A binder for this site on the Hpt domain-containing protein from Oscillibacter sp. had to meet two kinds of chemistry on one largely helical surface. Leucine, phenylalanine and valine side chains offered nonpolar contact, while nearby acidic, basic and other polar groups needed partners if they were to give up water. The binder was a 126-residue nanobody, numbered sequentially here rather than by an antibody scheme. All structures and binding changes below were computed, not observed.

Target sequence: MTLDQFYRAVGGTAAEAAPRLGGADHALRFLRLFPLDDSFPQLSEALGRGDVQTAFRAAHTLKGVAANLGLERLRALASDMTECLRRGDLSGAQARLAETETAYRRVLAALEELK

Starting nanobody: QVQLQESGGGLVQAGGSLRLSCAASGNISRLGLLGWYRQAPGKERELVASINKLGDINYADSVKGRFTISRDNAKNTVYLQMNSLKPEDTAVYYCAADFSLLALLFNLDLEEYYYWGQGTQVTVSS

In silico complex, binder last:
């Protein structure tokens, strides 16, 4: 799977990410670190226990990480959850978790093919 | 939830040494980033040292060669060995943790992302 095919599969933008990260090689290196970032697992766990403050921090971090990696679909979903959690709307964030998890899992699966 | 408790601060003469410890409630092997920050009076909180879950270490230039960060996952503890202390090292030292190893690499706003300890005072007299 090429870098362009990867971004198309995950709803992102190769042309935006690679220049900002210092070229395609650097973008690949950062992308390969993403499976080790715990922002989404922590978001999911915090929502499961109703911990709005921890969930907000995790969602906000996931948004920033996704933005820097050019993962626009995941960024947008994380941004929506961040705004729910900023206003204390736990139910609104929980309602968005399934779609956000699907986008997250799609990124992880595509990264396995990118090698 | 991660809860962090610092210890080991105190008063020391210039040129002396201190070892700070940060005990975590929870499994620190899952934390993407662990670090020590400090805040002197009237100054912004600044990074001193960090260690990520891959073992990569980063030091502030002002402490490089004098301070050593380490972690002991079995004891659930992060350490900061501080040698050759100077009066300008005087500050409150905070232990911090985050789930994201990428947050620091992308220079995200760390105050919104970290669990923080209560802080321990380090005072270096001349």
């Amino acid at each position: 799977m090429t870098l362009d095919q990867f971004y198309r599969a995950v709803g992102g933008t190769a042309a935006e990410a690679a220049p900002r990260l210092g070229g395609a090689d650097h973008a690949l290196r950062f992308l390969r670190l993403f499976p080790l970032d715990d922002s989404f697992p922590q978001l999911s766990e915090a929502l499961g226990r109703g911990d709005v403050q921890t969930a907000f921090r995790a969602a906000h971090t996931l948004k920033g990480v996704a933005a820097n990696l050019g993962l626009e679909r995941l960024r947008a979903l994380a941004s929506d959850m961040t705004e729910c959690l900023r206003r204390g709307d736990l139910s609104g964030a929980q309602a968005r978790l399934a779609e956000t998890e699907t986008a997250y899992r799609r990124v992880l699966a595509a990264l396995e093919e990118l090698k | 939830q991660v809860q962090l408790q610092e210890s080991g601060g105190g008063l020391v003469q210039a040129g002396g040494s201190l070892r700070l410890s940060c005990a975590a409630s929870g499994n620190i092997s899952r934390l993407g980033l662990l670090g020590w920050y400090r805040q002197a009076p009237g100054k912004e909180r600044e990074l001193v040292a960090s260690i990520n879950k891959l073992g990569d270490i980063n030091y502030a230039d002002s402490v490089k060669g004098r301070f050593t960060i380490s972690r002991d996952n079995a004891k659930n503890t992060v350490y900061l060995q501080m040698n050759s202390l100077k009066p300008e090292d005087t500050a409150v030292y905070y232990c911090a943790a985050d789930f994201s190893l990428l947050a620091l690499l992308f220079n995200l706003d760390l105050e919104e992302y970290y669990y923080w300890g209560q802080g321990t005072q380090v005072t270096v007299s001349s």

In the starting model, CDR3 made most of the contacts, with its Leu101, Leu102 and Phe106 against nonpolar target residues. CDR2 touched target Leu36, and Arg30 of CDR1 formed a salt bridge with target Glu45. Each variant was compared with the parent sequence, the best design up to that point.

## Variant 1

F99P + L102F + E112K was predicted to lower affinity, and no reliable pose emerged. In the parent, binder Phe99 had shared a backbone hydrogen bond with target Asp38, Leu102 had packed against target Leu33, Phe34, Asp37 and Val65, and the Glu112 backbone had bonded to target Arg57. Proline lacks a backbone NH, phenylalanine adds bulk and lysine reverses the charge; any could have contributed.

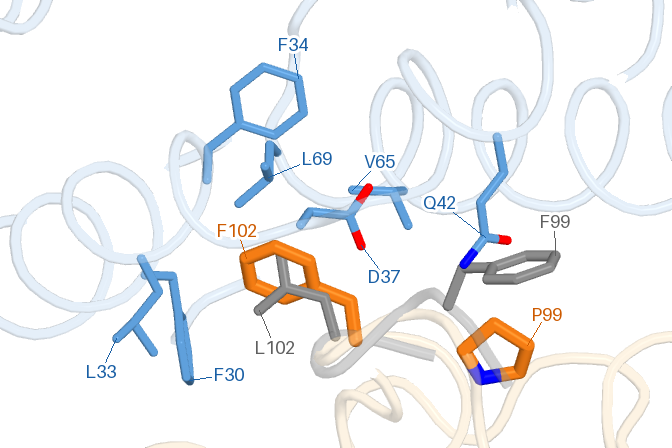
L102F and F99P near target Phe34, Asp37, Gln42 and Val65, with old side chains gray, new ones orange and target residues blue. The close-ups each come from a single predicted structure, whose polar contacts are dashed; the text counts only contacts that most of the models share.

## Variant 2

For F99A, predicted binding was severely compromised. The CDR3 ring had lain against target Asp38, Gln42 and Thr54, and with only a methyl group left, the model found no dependable placement. This parent probably relied on that packing.

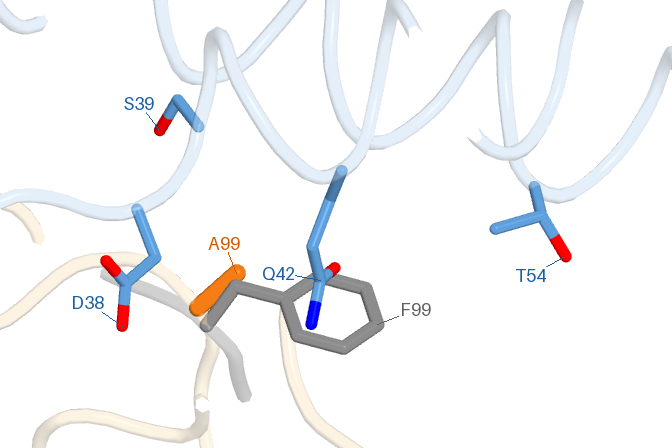
F99A beside target Asp38, Ser39, Gln42 and Thr54.

## Variant 3

The modelled interface of E112Y was better than the parent's, and the edit was carried forward. Tyrosine at this CDR3 position kept the same backbone hydrogen bond to target Arg57, so the contacts did not explain the gain.

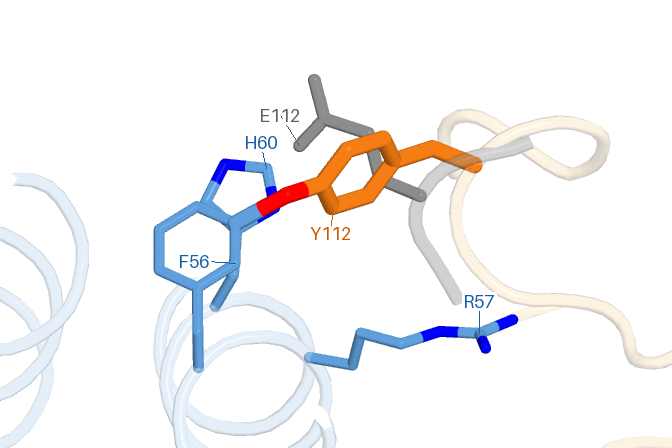
E112Y beside target Phe56, Arg57 and His60.

## Variant 4

Modelling placed D98N + Y112E + Y113D far above the parent sequence, which it replaced. The restored Glu112 now packed against target Phe56 and His60, hydrogen-bonded to His60 and formed a salt bridge with Arg86. Binder Tyr113 had only grazed target Arg57, whereas Asp113 packed and hydrogen-bonded with His60 and Thr61. Binder Asn98 brushed Thr61, where aspartate had made no steady contact.

Since Glu112 had lacked these side-chain contacts at the start, the other two edits may have repositioned CDR3, though neither was tested alone.

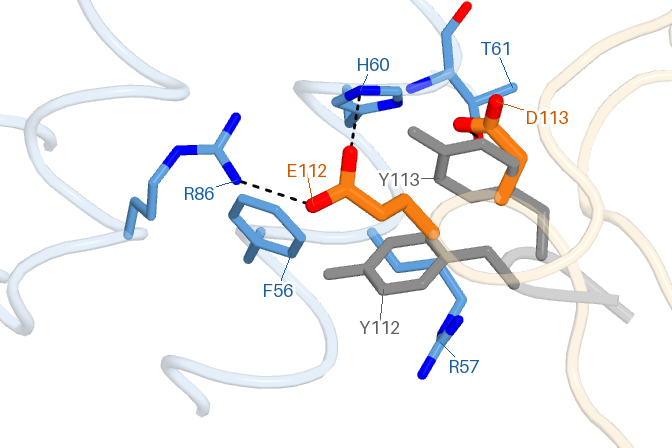
Y112E and Y113D with target Phe56, Arg57, His60, Thr61 and Arg86.

## Variant 5

D113S was expected to raise affinity and was kept. Serine gave up the aspartate's contacts with target His60 but retained a hydrogen bond to Thr61, against which binder Leu108 now also packed. A small neutral hydroxyl may have been cheaper to bury than a carboxylate.

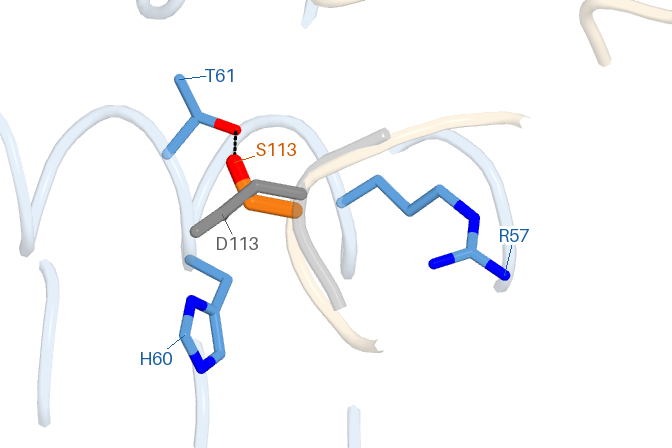
D113S beside target Arg57, His60 and Thr61.

## Variant 6

L101Y + L105F + E112R was predicted to be strongly affinity-lowering. Binder Arg112 lost the hydrogen bond to target His60 and put a positive charge near Arg86, the glutamate's former salt-bridge partner. Tyr101 traded packing on target Asp37 for packing and a hydrogen bond at Leu33, while Phe105 met target Phe30 as leucine had. Repulsion was a plausible cause, but was not isolated.

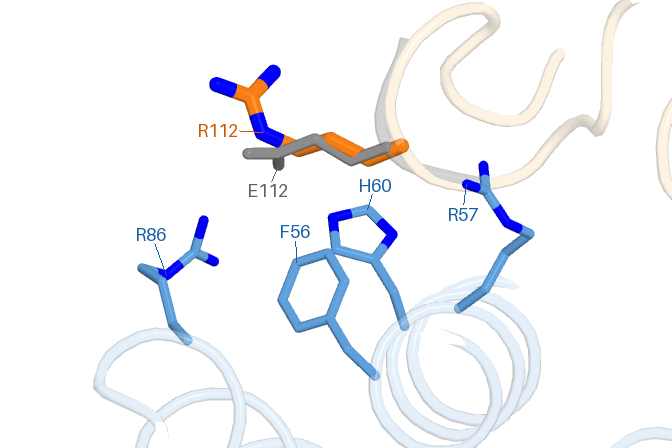
E112R with target Phe56, Arg57, His60 and Arg86.

## Variant 7

With K53N, predicted affinity was essentially unaltered, and the parent was retained. The CDR2 lysine had hydrogen-bonded to the backbone of target Leu36, which the shorter asparagine scarcely reached. That bond apparently contributed little.

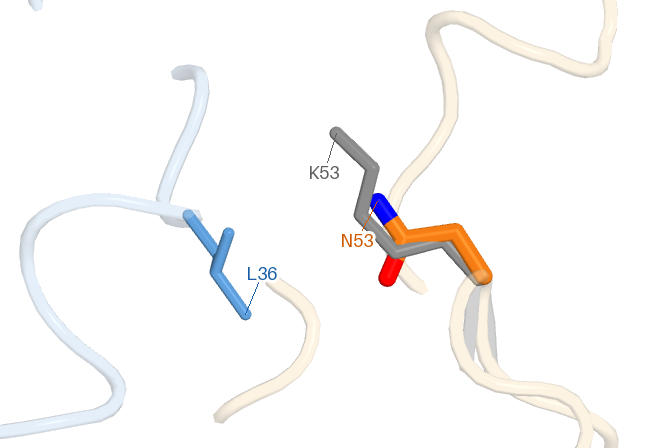
K53N beside target Leu36.

## Variant 8

The modelled interface of L101V + F106Q + D109H was much worse than the parent's. Binder Phe106 had nestled among target Leu21, Phe30, Val65, Asn68 and Leu69; glutamine left this mostly nonpolar pocket for Thr61 and Gly64. Binder Val101 still packed against target Leu36 and Asp37, and His109 against His60. The vacated pocket was the likeliest cause, although the edits were not separated.

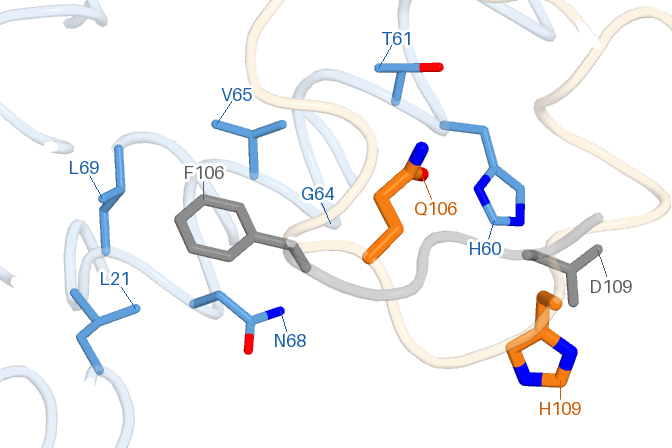
F106Q and D109H with target Leu21, His60, Thr61, Gly64, Val65, Asn68 and Leu69.

## Variant 9

The prediction put L101W far below the parent sequence. Leucine had fitted against target Leu36 and Asp37, whereas tryptophan lay against Leu33 and Leu36. Binder Leu54 lost Leu36, and the salt bridge to target Asp38 passed from Arg30 to Lys53. The indole was probably too large to fit without disturbing the neighbouring loops.

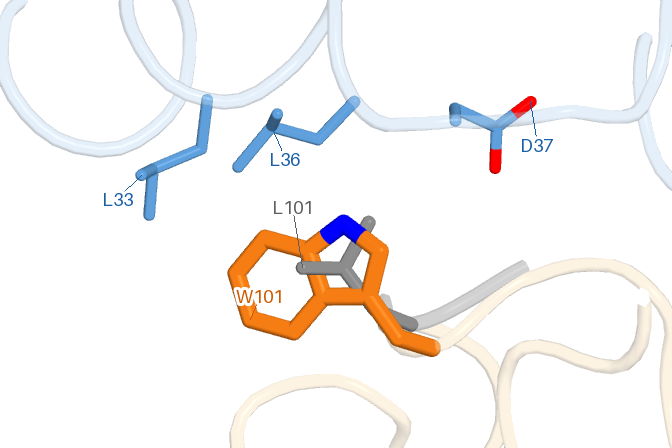
L101W beside target Leu33, Leu36 and Asp37.

## Variant 10

S100Q was expected to weaken binding greatly, and gave no trustworthy pose. The CDR3 serine had hydrogen-bonded to target Asp37. Glutamine can also donate hydrogen bonds, so the trouble was probably its length in a space suited to a short hydroxyl.

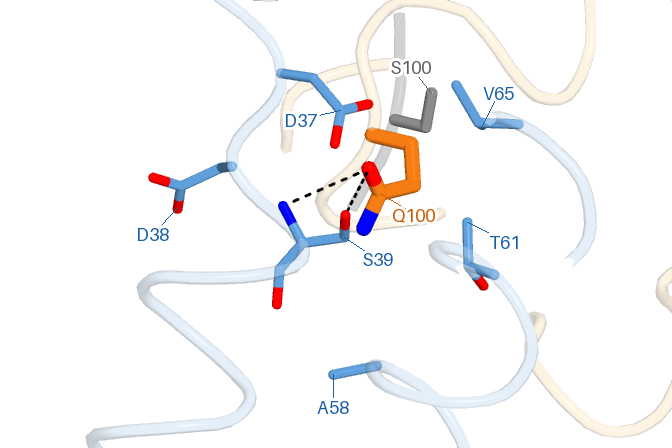
S100Q among target Asp37, Asp38, Ser39, Ala58, Thr61 and Val65.

## Variant 11

S29N + F99A + Y115K was predicted to enhance affinity and became the parent sequence. Binder Phe99 had been packing against target Gln42, Thr54, Arg57 and Ala58. Alanine instead sat against Asp38 and Gln42 and formed a backbone-to-backbone hydrogen bond with Asp38, while binder Arg30 gained packing on Asp38, Pro41 and Gln42. In CDR1, Asn29 grazed Asp38, where serine had had no steady contact. Binder Lys115 lay against target Arg57 as tyrosine had, despite the like charge.

No single edit could be credited. F99A had been very costly in variant 2, so its effect seemed to depend on the surrounding sequence, perhaps including the contacts acquired around target His60.

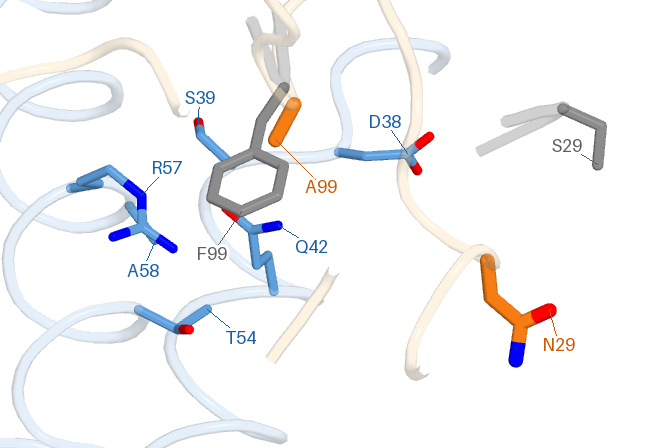
F99A and S29N with target Asp38, Ser39, Gln42, Thr54, Arg57 and Ala58.

## Variant 12

For L108Y, predicted binding was compromised. The CDR3 leucine had covered target Thr61 and Gly64; tyrosine kept only Gly64, and binder Phe106 lost contact with target Phe30. The rigid ring may have fitted this stretch of helix less closely and nudged the loop.

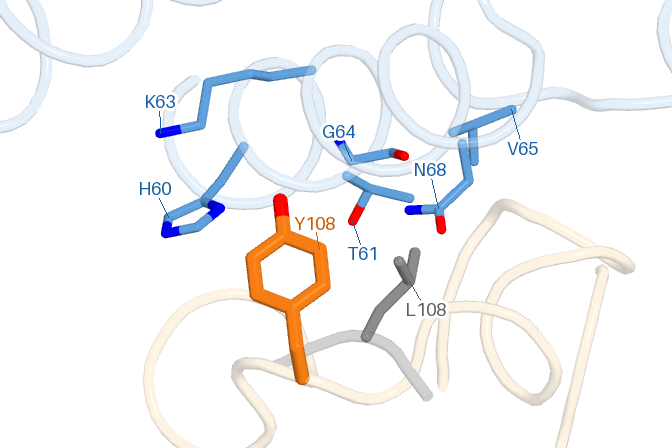
L108Y with target His60, Thr61, Gly64, Val65 and Asn68.

## Variant 13

The modelled interface of N29H was about equal to the parent's, and the edit was not adopted. Binder Asn29 had only brushed target Asp38, and histidine made no lasting contact, consistent with a peripheral position.

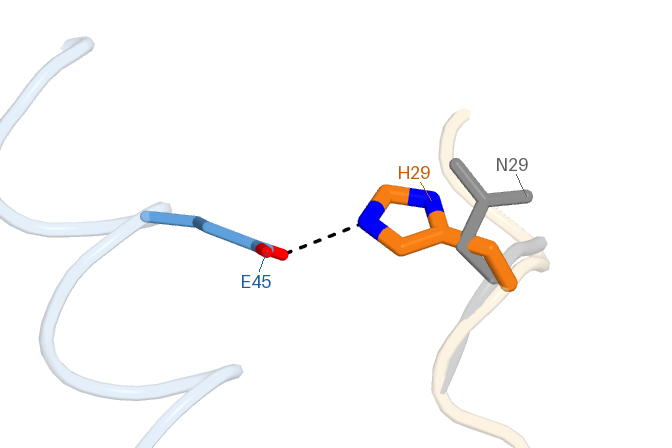
N29H near target Glu45.

## Variant 14

Modelling placed L101D below the parent sequence. Aspartate lost the leucine's packing on target Leu36 and made only faint contact with Asp37. A carboxylate was probably a poor match for both a nonpolar side chain and another acid.

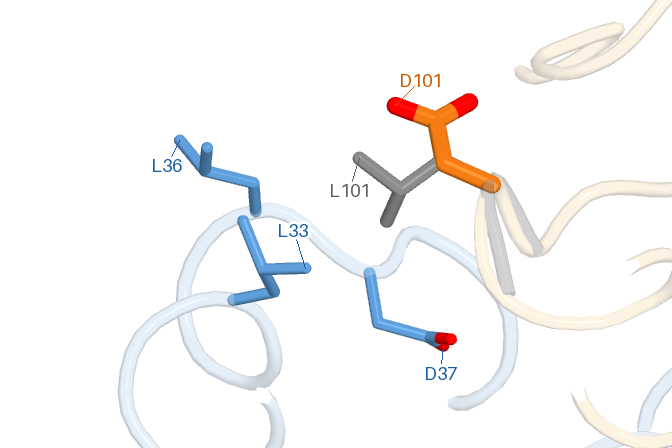
L101D beside target Leu33, Leu36 and Asp37.

## Variant 15

D109W was expected to lower affinity. The CDR3 aspartate had rested against target His60, but tryptophan found no stable contact. Binder Glu112 also lost its hydrogen bond and packing with His60, which Glu111 and Ser113 now touched, and Phe106 lost target Phe30. The bulky ring seemed to have rearranged the loop.

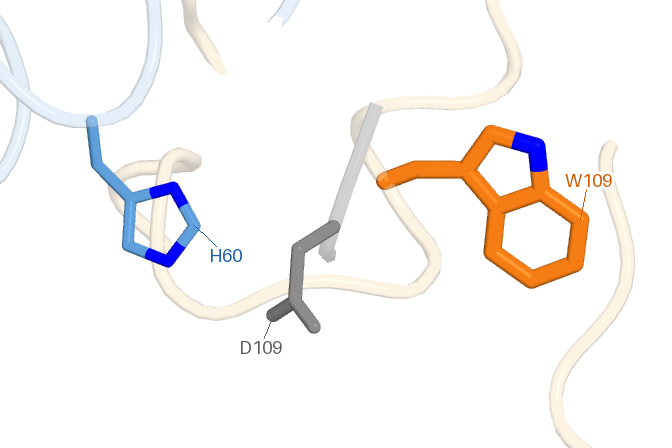
D109W beside target His60.

## Variant 16

R30S was predicted to be strongly affinity-lowering, with no convincing pose. The CDR1 arginine had formed salt bridges with target Asp38 and Glu45 while packing along Asp38, Pro41 and Gln42. Serine had neither the charge nor the reach, which probably explained the loss.

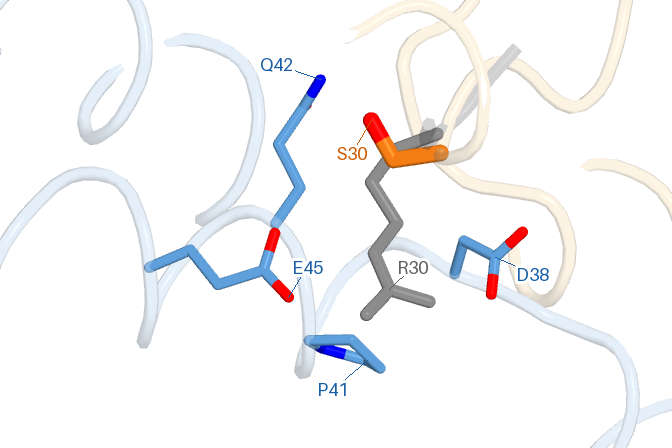
R30S, laid onto the parent's pose, with target Asp38, Pro41, Gln42 and Glu45.

## The resulting design

The best design overall was variant 11, which differed from the start by S29N + D98N + F99A + Y113S + Y115K. It was predicted to bind far better than the start, with a confidently modelled interface.

Final nanobody: QVQLQESGGGLVQAGGSLRLSCAASGNINRLGLLGWYRQAPGKERELVASINKLGDINYADSVKGRFTISRDNAKNTVYLQMNSLKPEDTAVYYCAANASLLALLFNLDLEESYKWGQGTQVTVSS

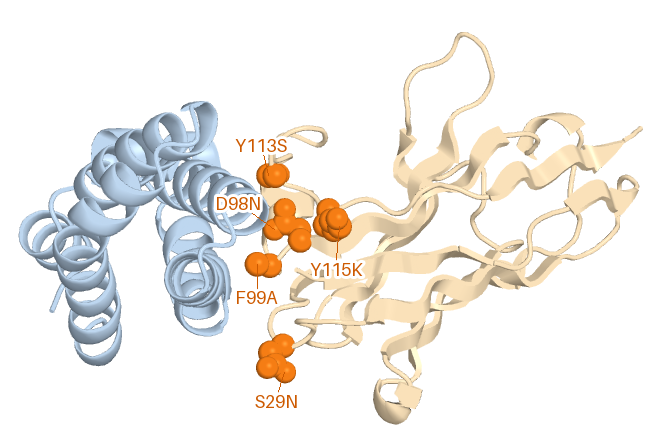
The whole final complex, with the target pale blue, the binder pale orange and side chains that differ from the start as orange spheres.

## What the target asked of a binder

At the acidic patch, the predictions favored a long cation at binder position 30, bridging target Asp38 and Glu45, and a short hydroxyl at 100 for target Asp37. On the nonpolar surface they favored leucine at 101 against target Leu36 and at 108 against Thr61 and Gly64. Phenylalanine at 106 filled the pocket around target Phe30 and Val65, though it was never changed alone.

Around target His60, the favored arrangement had Asp109 and Glu112, the latter also paired with target Arg86, and a small neutral serine at 113 against Thr61. Alanine at 99 and glutamate at 112 were context-dependent, each having trailed an aromatic residue in an early comparison. Positions 29 and 53 tolerated the substitutions tried.

The predictions argued against large rings at 101, 108 and 109, an acid at 101, lengthening Ser100 and shortening Arg30. With less certainty, since these came only in combined edits, they also disfavored a polar residue at 106 and a positive charge at 112.